The target is a response regulator receiver protein from Nitrososphaerota.

Target sequence: MTSVIVADDEHDVVDTLSFLLEQNGINVIGKAYDGEEASELFFLHKPDVILLDLNMPNYDGHYAIEKIKQKDPNAKIIAISAYLDKHFQANQVSAVFSKPYEIAEIVEEIKKIAN

Starting minibinder: NEVDEAAERIARRIIRILYMFFGEERVERVLRRKPEKYREWIEDLKEDLRRINLEDREAYREVMKKYARRLIREILAD

This is the structural model for those sequences.
């Protein structure tokens, strides 16, 4: 079963996304609410994929990407954002999704890149 | 009253989050197709809110989670 960590600063978004992922056969093994926690849980739990909101206060998703890739360049990261920065370096992540998005598309991408 | 206001806030927040994952059109179609189920959902939400301390953030979050998942199941069954 593919394992993921979900990272977003909004608790009800994390809870809803986690539930939808689990309904689609994906195991949510960690929930993070900022980029520092996201990077810590990534190395603690070693998920197949981390779903990472880019727009979190203080320690944002960019911080988490940098921390994770520095130690694990092969980390599988899906970036999610309400507003994509045009200067965002998408080549550092496996996929990028804008809100709103279809849950089925994210599930398909998770399963694809986890192999 | 306080419970009614909390239920309204929770319902609006849940629906806005579900717009994010399913799109506004799909969510609204489900709500309109089975209005009696939505009315039951609201009344059950109020009953659960009457049984908790509204200032207890953990209890409040658990109620929101329960009712979000109920509505998600209706959308997925549609």
């Amino acid at each position: 079963m593919t394992s993921v960590i979900v990272a977003d600063d909004e608790h009800d978004v994390v809870d809803t996304l986690s539930f939808l992922l689990e309904q689609n056969g994906i195991n949510v093994i960690g929930k993070a609410y900022d980029g520092e926690e996201a990077s810590e849980l990534f190395f603690l739990h070693k998920p197949d994929v981390i779903l990472l909101d880019l727009n979190m206060p203080n320690y944002d998703g960019h911080y988490a990407i940098e921390k994770i890739k520095q130690k694990d360049p092969n980390a599988k990261i899906i970036a999610i954002s309400a507003y994509l920065d045009k200067h965002f370096q998408a080549n550092q992540v496996s996929a990028v999704f804008s809100k709103p998005y279809e849950i089925a598309e994210i599930v398909e991408e998770i399963k694809k890149i986890a192999n | 009253n306080e419970v009614d206001e909390a239920a309204e806030r929770i319902a609006r927040r849940i629906i806005r989050i579900l717009y994010m994952f399913f799109g506004e059109e799909r969510v609204e179609r489900v709500l309109r197709r089975k209005p009696e189920k939505y009315r039951e959902w609201i009344e059950d939400l109020k009953e659960d809110l009457r049984r908790i301390n509204l200032e207890d953030r953990e209890a409040y979050r658990e109620v929101m989670k329960k009712y979000a998942r109920r509505l998600i199941r209706e959308i997925l069954a549609d």

Every structure and binding outcome described here is computed rather than measured.

What happens when the starting binder takes three swaps, R12E/F21M/I72V? Predicted binding is stronger, and this design becomes the reference, the one that later steps build on. In binder helix 1, Met21 keeps the phenylalanine's contacts with target Thr16, Leu17, Leu20 and Tyr101 and adds Val13, perhaps because a flexible chain fits this largely hydrophobic patch better. In helix 4, Val72 meets target Phe19 and Leu20 as isoleucine did, while position 12 makes no lasting contact either way. No single swap can claim the gain.

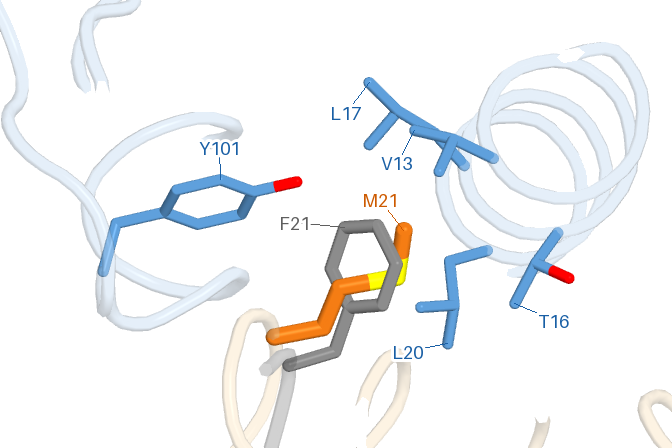
F21M, with the old side chain in gray, the new in orange, and target Val13, Thr16, Leu17, Leu20 and Tyr101 in blue. Only one of the repeated predictions is pictured each time, with dashes for its possible hydrogen bonds; a bond that most other predictions lack is treated as absent in the text.

How does M20L/V72R compare? It scores far below the reference, with no reliable bound structure. Binder Met20 had rested against target Val13 and Lys99, with a backbone hydrogen bond to Tyr101. Leucine may fit there poorly, or a long, charged Arg72 may be unwelcome beside the target's nonpolar Phe19 and Leu20.

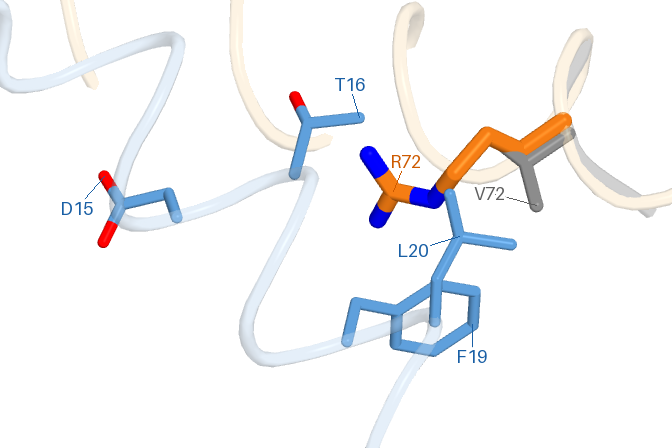
V72R laid onto the earlier design's pose, near target Asp15, Thr16, Phe19 and Leu20.

What about three small polar residues, I17N/R69S/L76S? Predicted affinity decreases sharply, and the binder's placement becomes uncertain. In the reference, Ile17 covers target Asp12, Val13 and Thr16, Arg69 leans on target Phe19, and Leu76 meets target Leu20 and Gln23. Together the swaps probably remove too much packing surface.

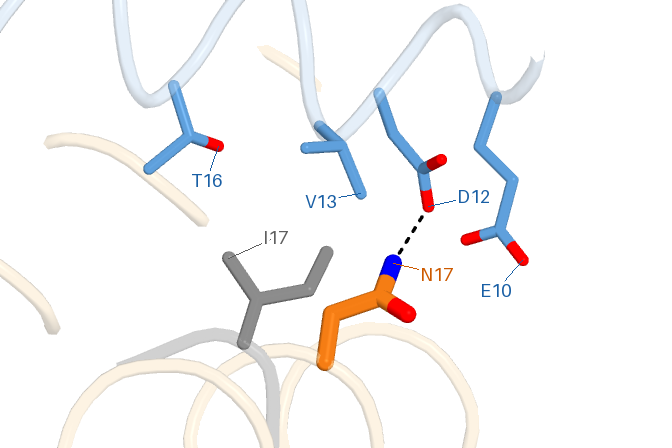
I17N beside target Glu10, Asp12, Val13 and Thr16.

Where does I17A/Y19F/R69Y land? It is a much poorer predicted binder, without a trustworthy pose. Alanine would leave much of Ile17's space empty, and tyrosine puts a rigid ring next to target Phe19. Binder Tyr19 had only grazed target Pro100, but this step cannot separate the three effects.

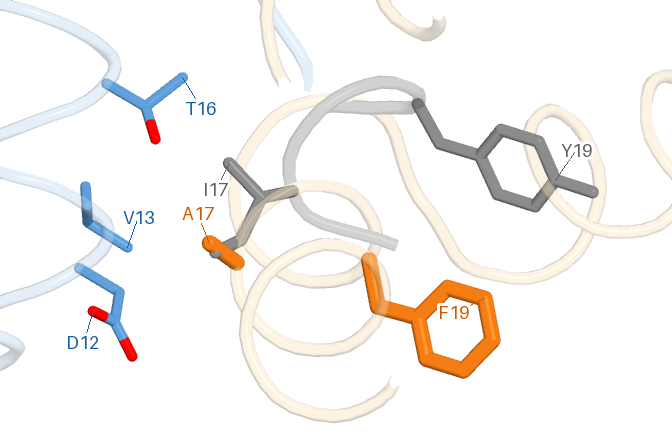
I17A and Y19F, with target Asp12, Val13 and Thr16.

What do the conservative swaps R13K/M21F/L76V do? They are predicted to weaken binding. Binder Arg13 forms salt bridges with both target Glu10 and Asp12, whereas lysine bridges only to Asp12. Phe21 makes a backbone hydrogen bond to target Ile103 but gives up Val13, and the shorter Val76 loses target Gln23 and scarcely reaches Leu20.

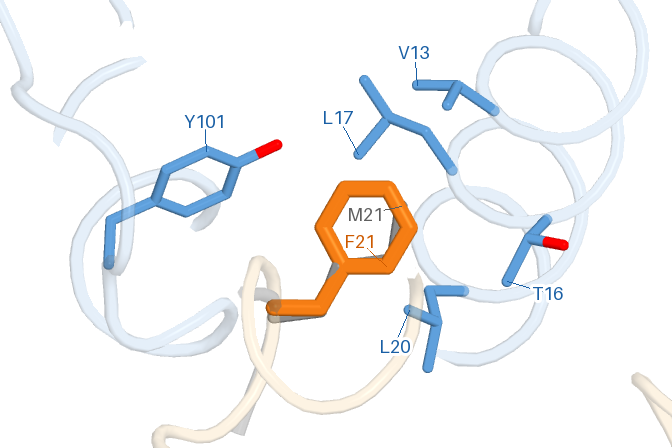
M21F among target Val13, Thr16, Leu17, Leu20 and Tyr101.

How does R69L fare on its own? Predicted binding is much weaker. Leucine still lies against target Phe19, but over in binder helix 1, Met20 loses its backbone bond to target Tyr101 and Met21 loses target Leu20. This suggests that the swap shifts how the whole binder sits.

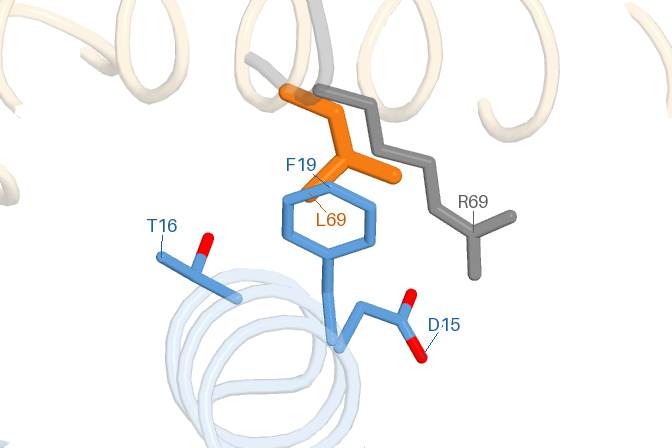
R69L next to target Asp15, Thr16 and Phe19.

What comes of M21A/E62Q? The pair scores far below the reference. Alanine at binder position 21 keeps only target Tyr101, letting go of Val13, Thr16, Leu17 and Leu20. Binder position 62 has no stable contact before or after, so the vacated hydrophobic patch is the likelier cause.

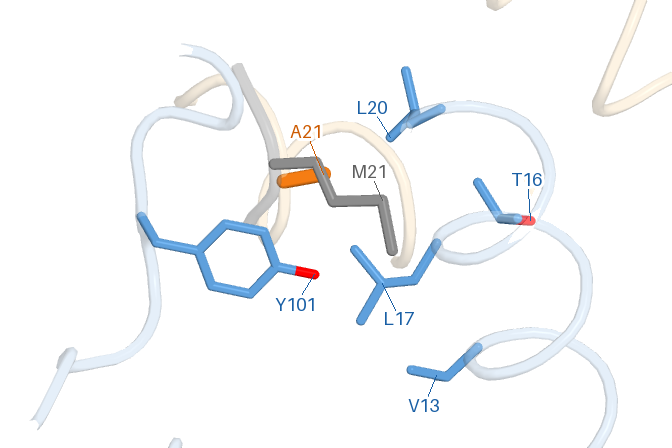
M21A facing target Val13, Thr16, Leu17, Leu20 and Tyr101.

And an aromatic ring one position earlier, M20Y? Predicted affinity decreases. Tyrosine preserves the backbone bond to target Tyr101 and the contact with Lys99, but no longer touches Val13. Methionine's slender, flexible chain seems to reach a spot that the ring cannot.

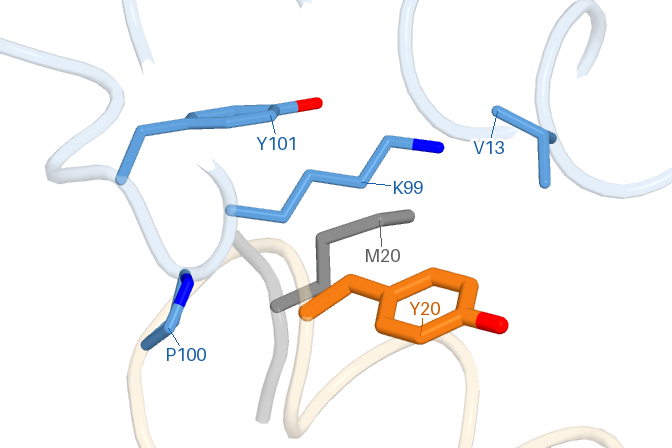
M20Y with target Val13, Lys99, Pro100 and Tyr101.

What does reversing a charge with R69E do? It is predicted to strengthen binding, and Glu69 joins the reference. Glutamate lies against target Phe19 just as arginine did, while binder Lys65 leaves target Asp15 and comes near the like-charged target Lys31. These contacts do not explain the gain. Since leucine did so poorly here, touching Phe19 is evidently not all that matters.

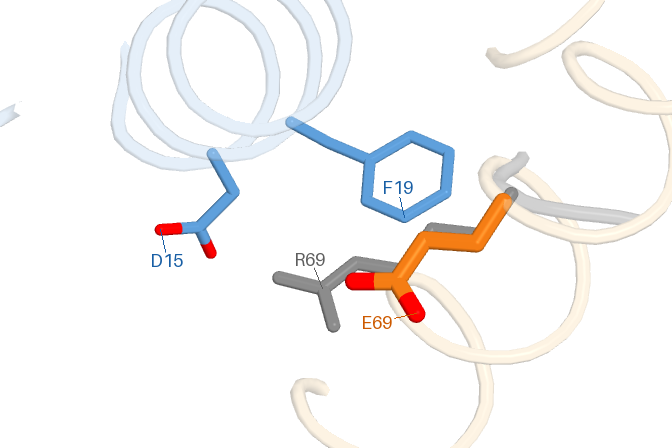
R69E beside target Asp15 and Phe19.

How does the new reference respond to M20Y/R61T? Predicted binding is far weaker, and no dependable pose emerges. In helix 4, Arg61 had touched target His11, formed a salt bridge with Asp15 and hydrogen-bonded to Tyr33. Short, neutral threonine is unlikely to replace that, which may compound the cost already seen for M20Y.

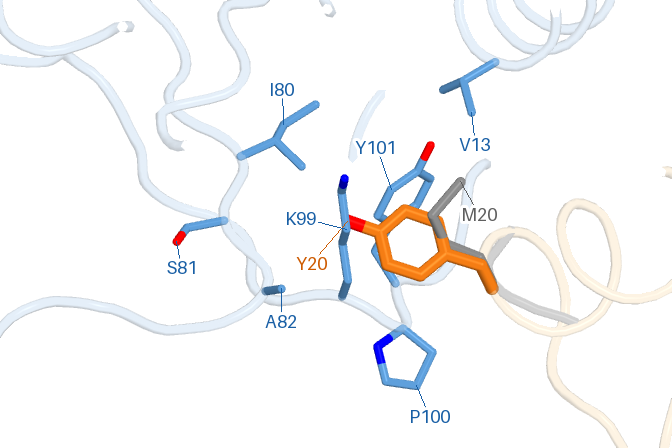
M20Y laid onto the earlier design's pose, among target residues including Val13, Lys99, Pro100 and Tyr101.

What is the effect of M21F/F22R/L76M? The result is a far poorer predicted binder. Binder Phe22 had nestled against target Leu20 and Ile103, which arginine only brushes, plausibly because its charge suits them badly. Phe21 misses target Thr16, Met76 holds no lasting contact, and binder Arg73 comes away from target Phe19.

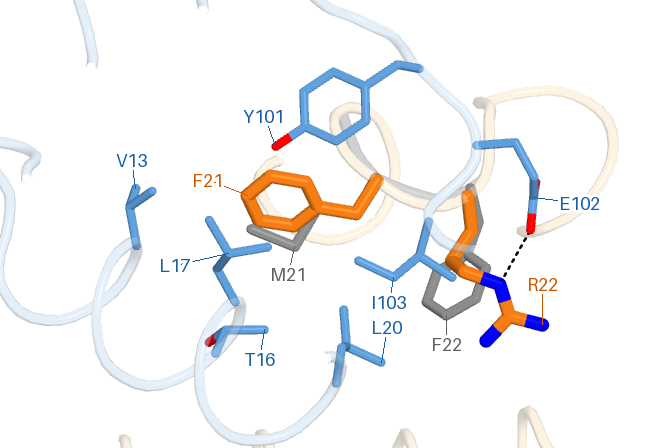
M21F and F22R, with target residues including Thr16, Leu20, Tyr101 and Ile103.

Where does F22W/E69D/V72Q lead? Predicted affinity decreases steeply, leaving the binding mode unclear. Tryptophan may be too bulky beside target Leu20 and Ile103, aspartate has less reach toward Phe19, and glutamine brings a polar amide to Phe19 and Leu20. Any of them could be responsible.

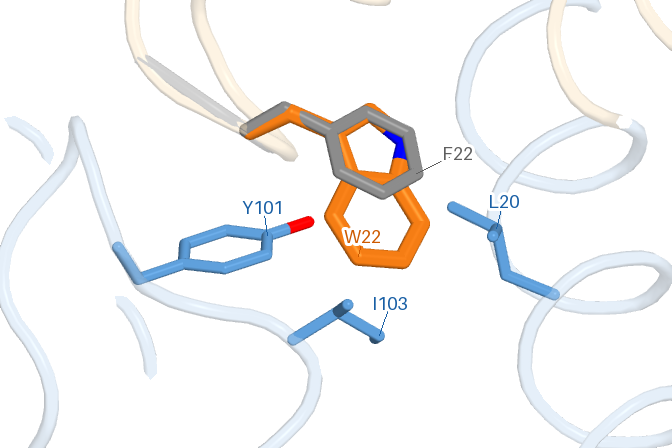
F22W laid onto the earlier design's pose, near target Leu20, Tyr101 and Ile103.

What about R9A/E74D? It scores about level with the reference, so the swaps are not kept. Neither binder position, one in helix 1 and one in helix 4, engages the target steadily before or after, which fits the unchanged result.

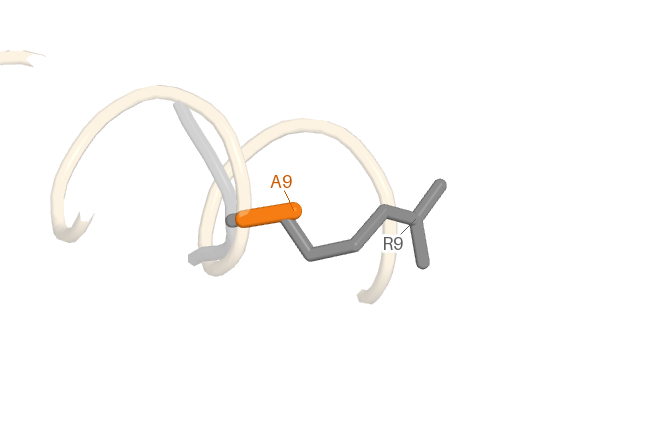
R9A, with no target residue close enough to draw.

How does Y19W/R61Q/A68V turn out? It is predicted to weaken binding greatly. Gln61 loses arginine's links to target Asp15 and Tyr33 and hardly meets His11, while binder Leu76 parts from target Leu20 and Gln23. Val68 sits more firmly on target Thr16 than alanine did, apparently too little to compensate, and Trp19 still only skims target Pro100.

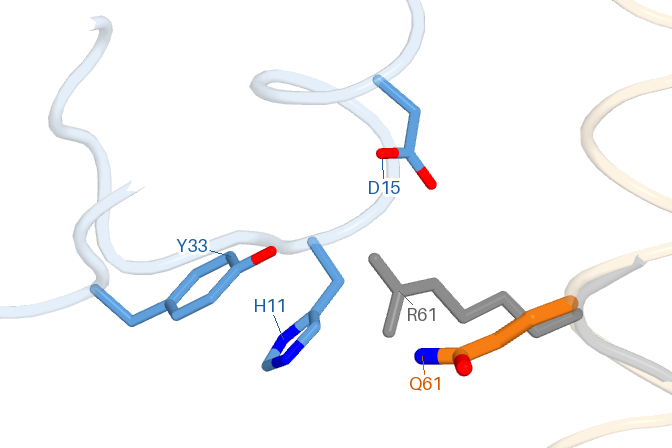
R61Q with target His11, Asp15 and Tyr33.

What follows from M21A/E69L/L76M? The design scores far below the reference and cannot be placed reliably. Each of these residues has appeared in an earlier losing step. Ala21 probably vacates the patch around target Leu17 again, while Leu69 and Met76 may unsettle helix 4 along target Phe19, Leu20 and Gln23.

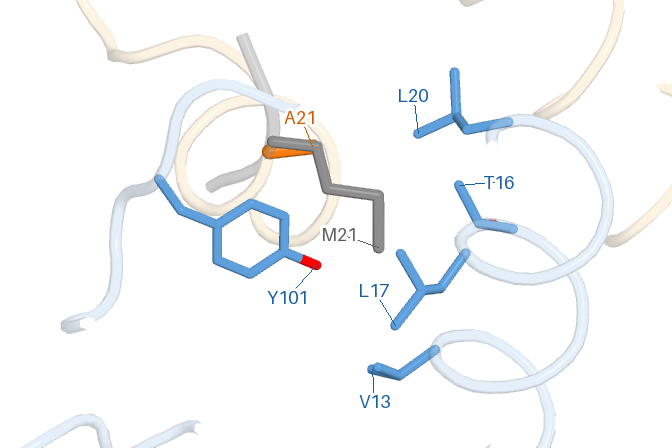
M21A beside target Val13, Thr16, Leu17, Leu20 and Tyr101.

What if two rings are replaced, with Y19N/F22L? Predicted affinity increases, and both swaps enter the reference. Leu22 holds the same target partners as phenylalanine, Leu20 and Ile103, and Asn19 remains at the fringe of target Pro100. A smaller hydrophobic side chain may fit more comfortably, but the contacts do not reveal which swap helps.

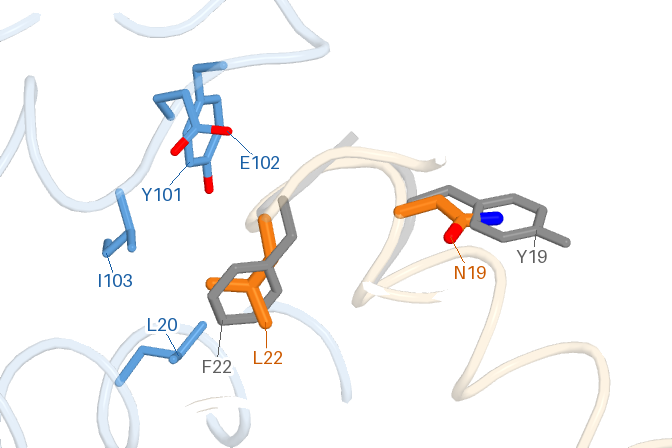
F22L and Y19N, with target Leu20, Tyr101, Glu102 and Ile103.

What does R13Y do alone? Predicted binding is much weaker. Tyrosine touches and hydrogen-bonds to target Asp12, but being neutral, it cannot replace the salt bridges to Glu10 and Asp12. Binder Met21 also loses a backbone bond to target Ile103, and binder Met64 leaves target Asp12. A new salt bridge from binder Arg26 to target Glu102 does not make up the difference.

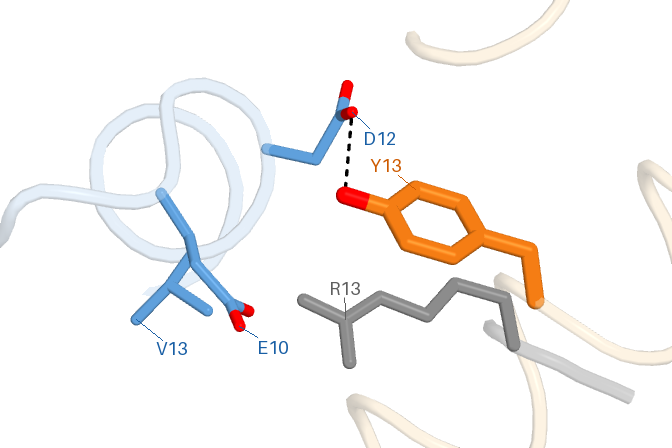
R13Y near target Glu10, Asp12 and Val13.

The best design overall carries R12E/Y19N/F21M/F22L/R69E/I72V. It scores far above the starting binder, and its interface is predicted with confidence.

Final sequence: NEVDEAAERIAERIIRILNMMLGEERVERVLRRKPEKYREWIEDLKEDLRRINLEDREAYREVMKKYAERLVREILAD

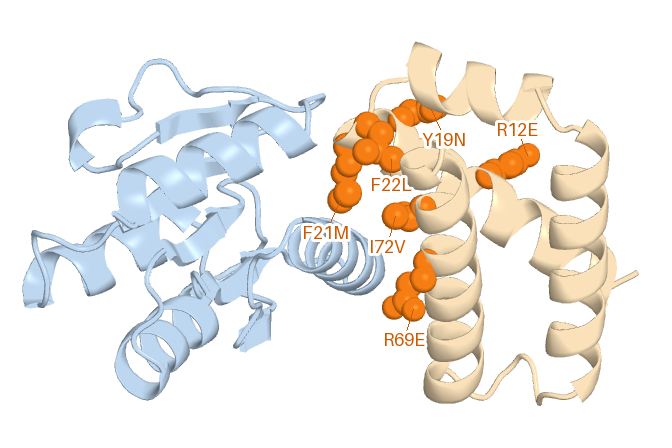
The final complex, with the target in pale blue, the binder in pale orange and side chains that differ from the start as orange spheres.

So what does this target want? In binder helix 1, the predictions favor flexible or medium-sized hydrophobic side chains. Ile17 covers target Asp12, Val13 and Thr16. Met20 and Met21 both reach target Val13 and make backbone hydrogen bonds to Tyr101 and Ile103 respectively, with Met21 also spanning target Thr16, Leu17, Leu20 and Tyr101. Leu22 completes the patch at target Leu20 and Ile103. Earlier in the helix, arginine is favored at position 13, where it pairs with both target Glu10 and Asp12.

In helix 4, the predictions favor nonpolar Val72 and Leu76 along target Phe19, Leu20 and Gln23, and glutamate over arginine or leucine at position 69. Arg61 looks worth keeping, although it was only changed alongside other residues and retains just its contact with target His11 in the final design.

The clearest things to avoid, each predicted to weaken binding on its own, are tyrosine at binder positions 13 or 20 and leucine at 69. The combined steps also argue, less directly, against shrinking Ile17, Met21 or Leu76, and against polar or charged side chains at positions 17, 22, 72 and 76.